Researcher: The target is a phosphotyrosine protein phosphatase I domain-containing protein from Gemmatimonadota: MTGRPFRVLFLCTGNSARSQMAEALLNWKGKGRFEVESAGSRPADRVNPLAIEMLRQYDIPWRGRAPRGVDGLERQPWDFVITVCDRAKESCPIFPGQPMLAHWGMPDPAEVDGDEPTKRAAFRDAFLLISRRIDLLLALPLEKLERLALDARLQAIGEGRQRA

The starting nanobody, numbered sequentially, is: QVQLVESGGGLVQAGGSLRLSCAASGFTFRILDVWWYRQAPGKEREWVAAIQLDDGSTWYADSVKGRFTISRDNAKNTVYLQMNSLKPEDTAVYYCNVVGYSRGGSFKSYWGQGTQVTVSA

Predicted starting complex, target first:
């Protein structure tokens, strides 16, 4: 450790599902190494109950934070800014300090057509994908990699759905 | 080696019953849930039933609710899918999917190889 945690911001549109699960997962798995927040470009009224249920089912603590906008966060120093929603549907503000930007896009589990059990299955898939991507991030030697190499590794994480 | 073995498939007439098993062995970490999926010829894989092992909660797809029951035998490290009142549309390869949590903080997902269920009219 370099003595301070890496600061990571997860962004999506609503900050109600994918980014909430990503925030909770990296905060828990990266405890002591990372400080993680999330926000949305058009925050929803509440966190999706299925996102909360996935975190509970897999024993991931959730801080209970409501969806929020990017206002104020875009002026803070971030080491990583990671979008988890379709790039065509989100605007990403320009951040000072040139954080490492990556896109870890994935389907919106809340928009899957079907009954609640079908949506629950979609949320499980999203949770597991986010968890796998976070495991790959945590395996990187973040303090040793040059910026170009780190950028390539981060982009590659977002291009994979599941390893073997 | 980690192994998941599905069994109990076969040919049955409409209205009949089958009991599928998903037996897990070689796991060095805690198993958190077991989900059953199925895939019919020419269709995408679909979720059927799930059990969360910590509190015993279960969920079912609407297409099987009231006909299928998922249960577990902790002593045998096995999860069962009891399928009653079977219909021809239940014909598919049935797969179990297991997620566990390793001491290193990783969630690991494993799939069985599948067991064929064929329901004749």
């Amino acid at each position: 450790m370099t003595g301070r945690p890496f600061r990571v911001l997860f962004l999506c549109t609503g900050n109600s599902a994918r980014s909430q699960m990503a925030e909770a997962l990296l905060n828990w798995k990266g405890k002591g190494r990372f400080e993680v927040e999330s926000a949305g470009s058009r925050p929803a009224d509440r966190v999706n109950p299925l996102a909360i249920e996935m975190l509970r089912q897999y024993d991931i603590p959730w801080r209970g934070r409501a969806p929020r906008g990017v206002d104020g966060l875009e002026r803070q120093p971030w080491d990583f800014v990671i979008t988890v929603c379709d790039r065509a549907k989100e605007s990403c503000p320009i951040f000072p300090g040139q954080p490492m930007l990556a896109h870890w896009g994935m389907p919106d589990p809340a928009e899957v057509d079907g009954d609640e059990p079908t949506k629950r299955a979609a949320f499980r898939d999203a949770f597991l994908l986010i968890s796998r991507r976070i495991d790959l991030l945590l395996a990187l030697p973040l303090e040793k990699l040059e910026r170009l190499a780190l950028d390539a590794r981060l982009q590659a994480i977002g291009e994979g759905r599941q390893r073997a | 080696q980690v192994q998941l073995v599905e069994s109990g498939g076969g040919l049955v007439q409409a209205g009949g019953s089958l009991r599928l098993s998903c037996a897990a062995s070689g796991f060095t970490f805690r198993i958190l849930d077991v989900w059953w999926y199925r895939q019919a010829p020419g269709k995408e894989r679909e979720w059927v039933a799930a059990i969360q092992l910590d509190d015993g909660s279960t969920w079912y797809a609407d297409s099987v609710k009231g006909r299928f029951t998922i249960s577990r035998d902790n002593a045998k490290n096995t999860v069962y899918l009891q399928m009653n009142s079977l219909k021809p549309e239940d014909t598919a390869v049935y797969y179990c999917n297991v997620v566990g949590y390793s001491r290193g903080g990783s969630f690991k997902s494993y799939w069985g190889q599948g067991t064929q269920v064929t329901v004749s009219a």

Modeller: Every structure and binding outcome here is a computed prediction, not a measurement.

Researcher: The binder's W35, in CDR1, rests against target R120, A121 and R124. How would binding shift with W to F at position 35?

Modeller: It would likely weaken greatly. No reliable pose emerges, perhaps because the smaller ring covers too little of that helix.

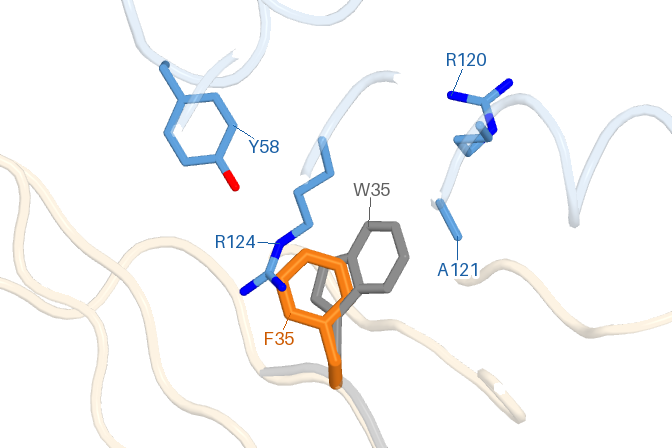
W to F at position 35, overlaid on the earlier pose, with the old side chain gray, the new one orange, and target Y58, R120, A121 and R124 blue. The close-ups each come from a single predicted structure, whose polar contacts are dashed; the text counts only contacts that most of the models share.

Researcher: The binder's D33 hydrogen-bonds to target Y58 and pairs with R124, while its Q52, in CDR2, bonds to target Q57's backbone. Does D to E at position 33, with Q to T at position 52, make a better binder?

Modeller: No, a far worse one is predicted, with no dependable pose. Altered side-chain lengths may misalign those bonds, though either mutation could be responsible.

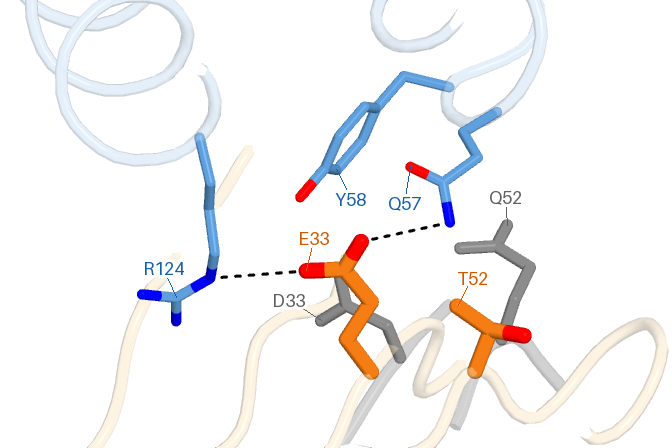
D to E at position 33 and Q to T at position 52, with target Q57, Y58 and R124.

Researcher: The binder's S106, in CDR3, hydrogen-bonds to target D135. True or false: S to Y at position 106, with W to H at helix-facing position 35, loosens binding.

Modeller: True, predicted binding is much looser, and the pose is uncertain. Histidine may be too small and polar to replace tryptophan, but its effect isn't isolated.

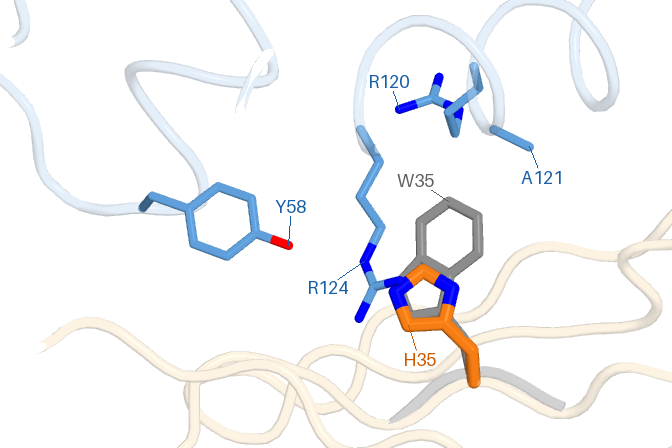
W to H at position 35, overlaid on the earlier pose, with target Y58, R120, A121 and R124.

Researcher: The binder's I31, in CDR1, has no stable target contact. What happens with I to M at position 31?

Modeller: Binding probably improves, making this the current lead. Methionine has no stable contact either. Elsewhere, binder Y37, W59 and K65 gain contacts with target D125, P117 and D115 respectively, while binder S106 and F107 lose target D135 and I60. Any benefit seems indirect.

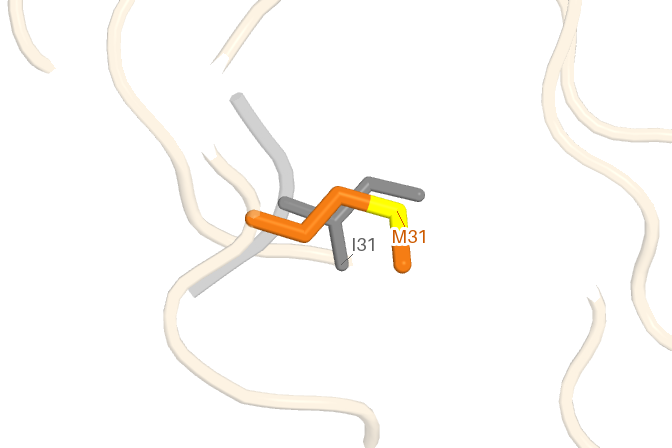
I to M at position 31, with no target residue close enough to draw.

Researcher: The binder's L32 leans on target Y58, and its S106 now lacks a steady partner. Weaker or stronger: L to V at position 32 with S to L at position 106?

Modeller: Stronger, by prediction, so both carry forward. V32 still meets target Y58, and L106 lies against target K29. Leucine may suit lysine's hydrocarbon stem, though this trial cannot divide the credit.

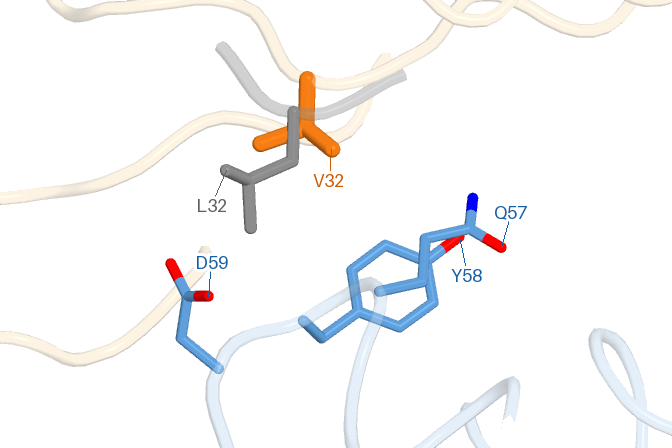
L to V at position 32, with target Q57, Y58 and D59.

Researcher: In CDR3, G105 grazes target W28, and F107 nestles among target K29, Y58, F127, L128 and S131. How would binding shift with G to E at position 105 and F to G at position 107?

Modeller: It would likely weaken, so the lead stands. E105 finds no lasting partner, and G107 only brushes the target. Binder L106 gains packing against target Y58 while binder D33 loses it. Removing the ring plausibly leaves a hydrophobic patch underfilled, though the glutamate may contribute.

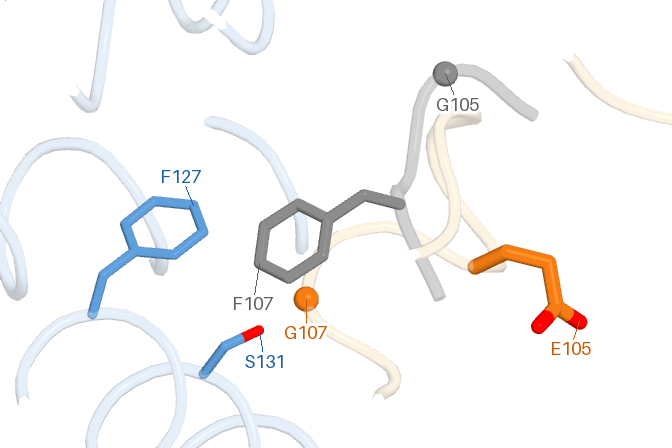
F to G at position 107 and G to E at position 105, with the old binder overlaid on the new pose beside target F127 and S131.

Researcher: The binder's S109, also in CDR3, just reaches target L128. Does S to D at position 109 make a better binder?

Modeller: Yes, it is predicted to, and it joins the lead. Aspartate sits against target L128 and forms a salt bridge with R132, so the charge pairing probably helps.

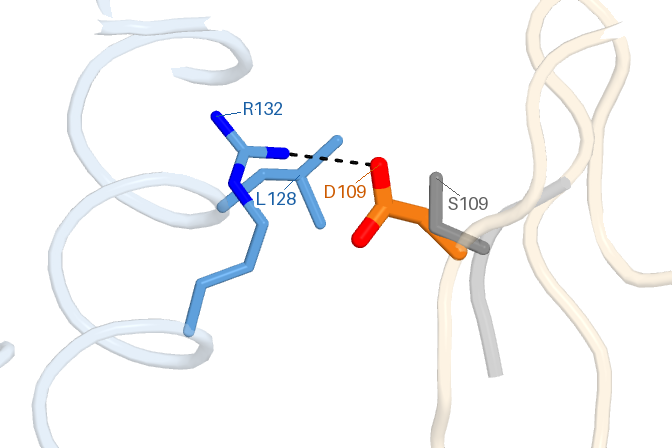
S to D at position 109, with target L128 and R132.

Researcher: The binder's Q52 touches target Q57, and its Y101, in CDR3, hydrogen-bonds to target D59 and Y58's backbone. True or false: Q to G at position 52 with Y to S at position 101 binds less tightly than the current lead.

Modeller: True, far less tightly in the prediction. Neither replacement holds a contact, and the pose moves. Both are presumably too short, though their effects can't be separated.

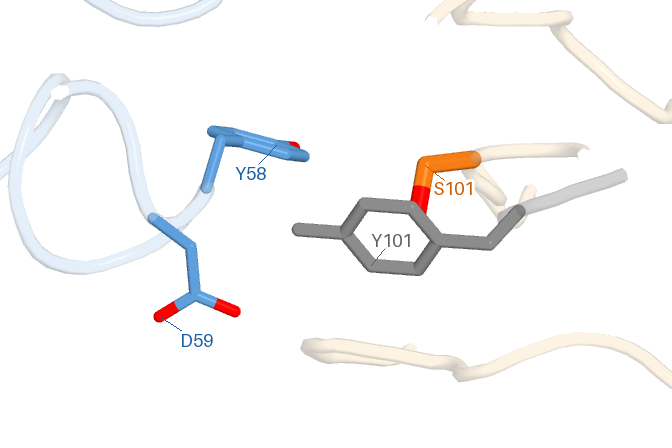
Y to S at position 101, with target Y58 and D59.

Researcher: The binder's D33 engages target Q57, Y58 and R124, and its Y101 has the bonds just described. What happens with D to E at position 33 and Y to F at position 101?

Modeller: Binding probably deteriorates sharply. E33 keeps its partners, while F101 touches target Y58 and D59 without hydrogen bonds. Binder L106 gains contact with target K29, but binder V32 loses target Y58, and binder W35 and W59 lose target R120. The missing hydroxyl, the longer acid or both could be responsible.

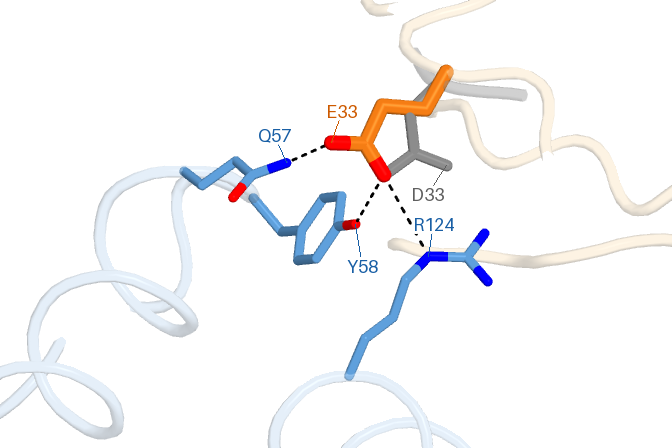
D to E at position 33, with target Q57, Y58 and R124.

Researcher: Weaker or stronger: D to G at position 33, which pairs with target R124, plus F to Y at position 107, which sits in the patch around target F127?

Modeller: Much weaker is the expectation, with no trustworthy pose. Glycine cannot form the salt bridge, and tyrosine's hydroxyl may fit the patch poorly.

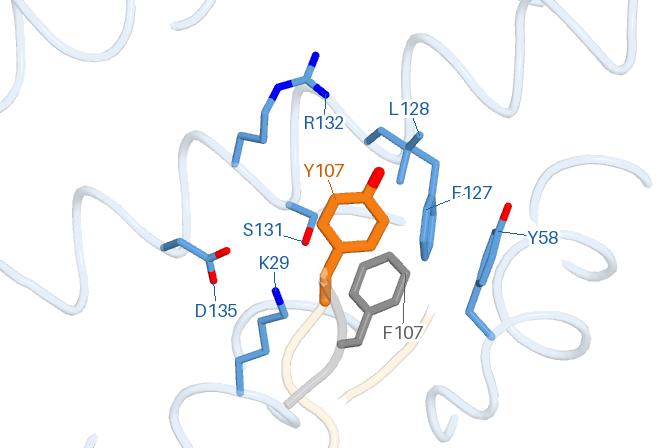
F to Y at position 107, overlaid on the earlier pose, with target residues including K29, Y58, F127, L128 and S131.

Researcher: How would binding shift with only D to Y at position 33, amid its target partners Q57, Y58 and R124?

Modeller: It would likely weaken greatly. No convincing pose appears, suggesting this site needs a compact, negatively charged side chain.

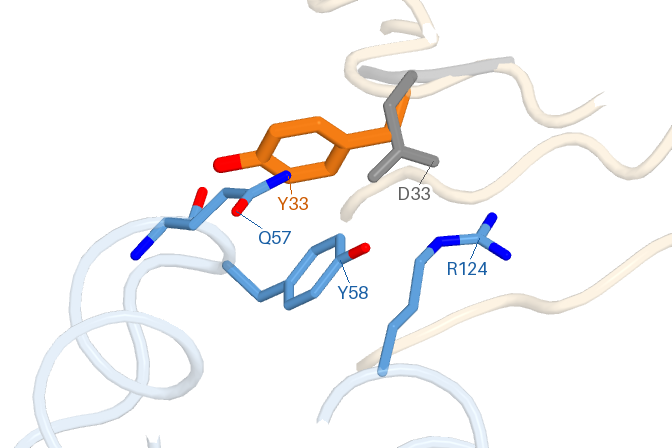
D to Y at position 33, overlaid on the earlier pose, with target Q57, Y58 and R124.

Researcher: The binder's W35 still covers target R120, A121 and R124. Does W to K at position 35 make a better binder?

Modeller: No, a far worse one is predicted, without a settled pose. Lysine removes the broad ring and probably repels the arginines.

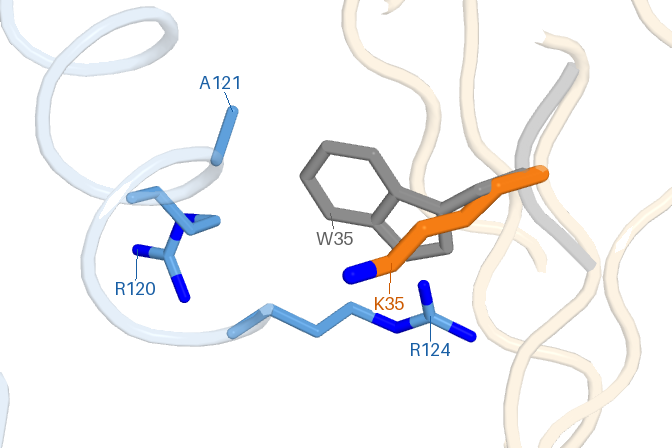
W to K at position 35, overlaid on the earlier pose, with target R120, A121 and R124.

Researcher: The binder's N97, in CDR3, hydrogen-bonds to target R124, which that tryptophan also touches. True or false: W to E at position 35 with N to D at position 97 loosens binding.

Modeller: True, modelled binding is far looser. E35 forms salt bridges with target R120 and R124, and D97 with R124, but binder Y37 loses its hydrogen bond to that arginine. The new charge pairs apparently cannot repay the lost aromatic packing, and burying neighbouring acids may be costly.

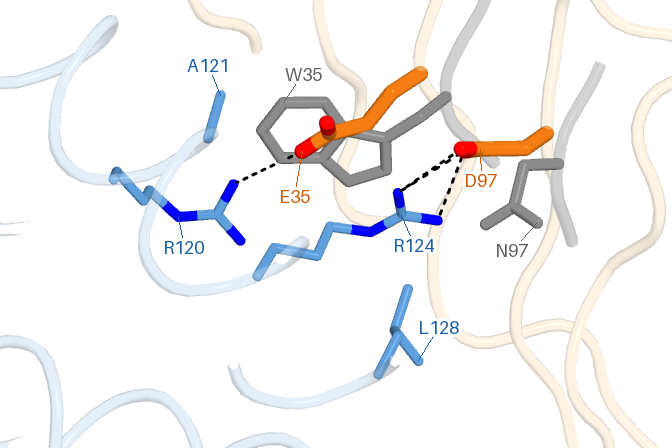
W to E at position 35 and N to D at position 97, with target R120, A121, R124 and L128.

Researcher: The binder's V32 touches target Y58, and its F107 meets target K29, Y58, F127, L128 and S131. What happens with V to L at position 32 and F to L at position 107?

Modeller: Binding probably improves, and both enter the lead. The restored L32 still touches target Y58. L107 rests against target Y58 and F127, and its backbone hydrogen-bonds to target K29. Leucine may preserve enough packing while letting the loop settle, but neither mutation is tested alone.

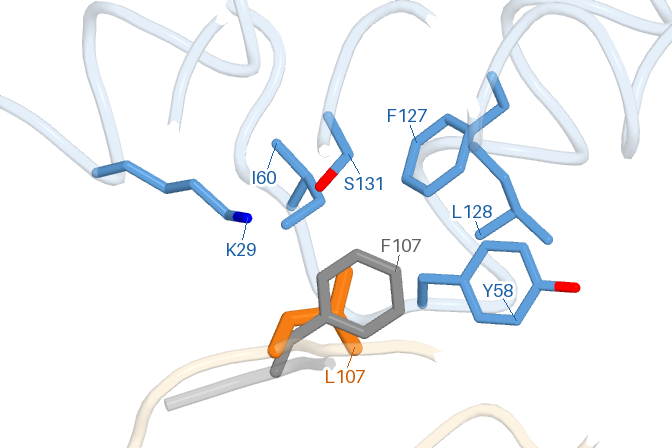
F to L at position 107, with target K29, Y58, I60, F127, L128 and S131.

Researcher: The binder's V99, in CDR3, contacts target Y58 and L128. Weaker or stronger: V to I at position 99, with W to D at position 35, which lies against target R120, A121 and R124?

Modeller: Far weaker, by prediction, with no reliable pose. Losing tryptophan is the likelier cause, given the other trials there, although isoleucine could add crowding.

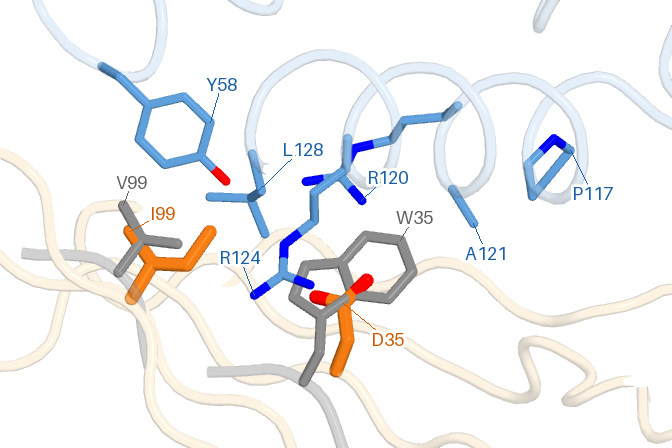
V to I at position 99 and W to D at position 35, with target residues including Y58, R120, R124 and L128.

Researcher: Which design comes out best overall?

Modeller: The one carrying M31, L106, L107 and D109, predicted to bind far better than the start and with a confidently modelled interface: QVQLVESGGGLVQAGGSLRLSCAASGFTFRMLDVWWYRQAPGKEREWVAAIQLDDGSTWYADSVKGRFTISRDNAKNTVYLQMNSLKPEDTAVYYCNVVGYSRGGLLKDYWGQGTQVTVSA

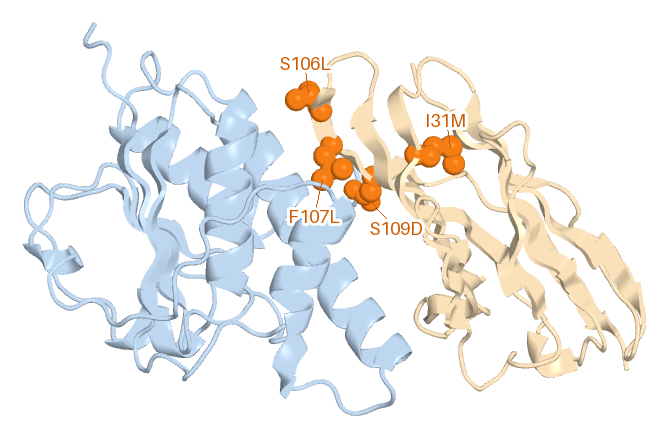
The final complex, with the target pale blue, the binder pale orange and side chains that differ from the start as orange spheres.

Researcher: What does this target want from a binder?

Modeller: The predictions favor an interface built around target Y58 and R124. On the binder, that means tryptophan at 35 against the arginine-bearing helix, a short acid at 33, and hydrogen-bonding side chains such as Y37, Q52, N97 and Y101. They also favor aspartate at 109 opposite target R132, methionine at 31 for unclear reasons, and hydrophobic residues at 32, 106 and 107, though that last evidence comes from paired mutations.

They disfavor smaller rings or charges at 35, even complementary ones, and a bulky neutral residue at 33. Combinations that lengthen or remove that acid, shorten 52 and 101 together, or strip the side chain from 107 also fare poorly.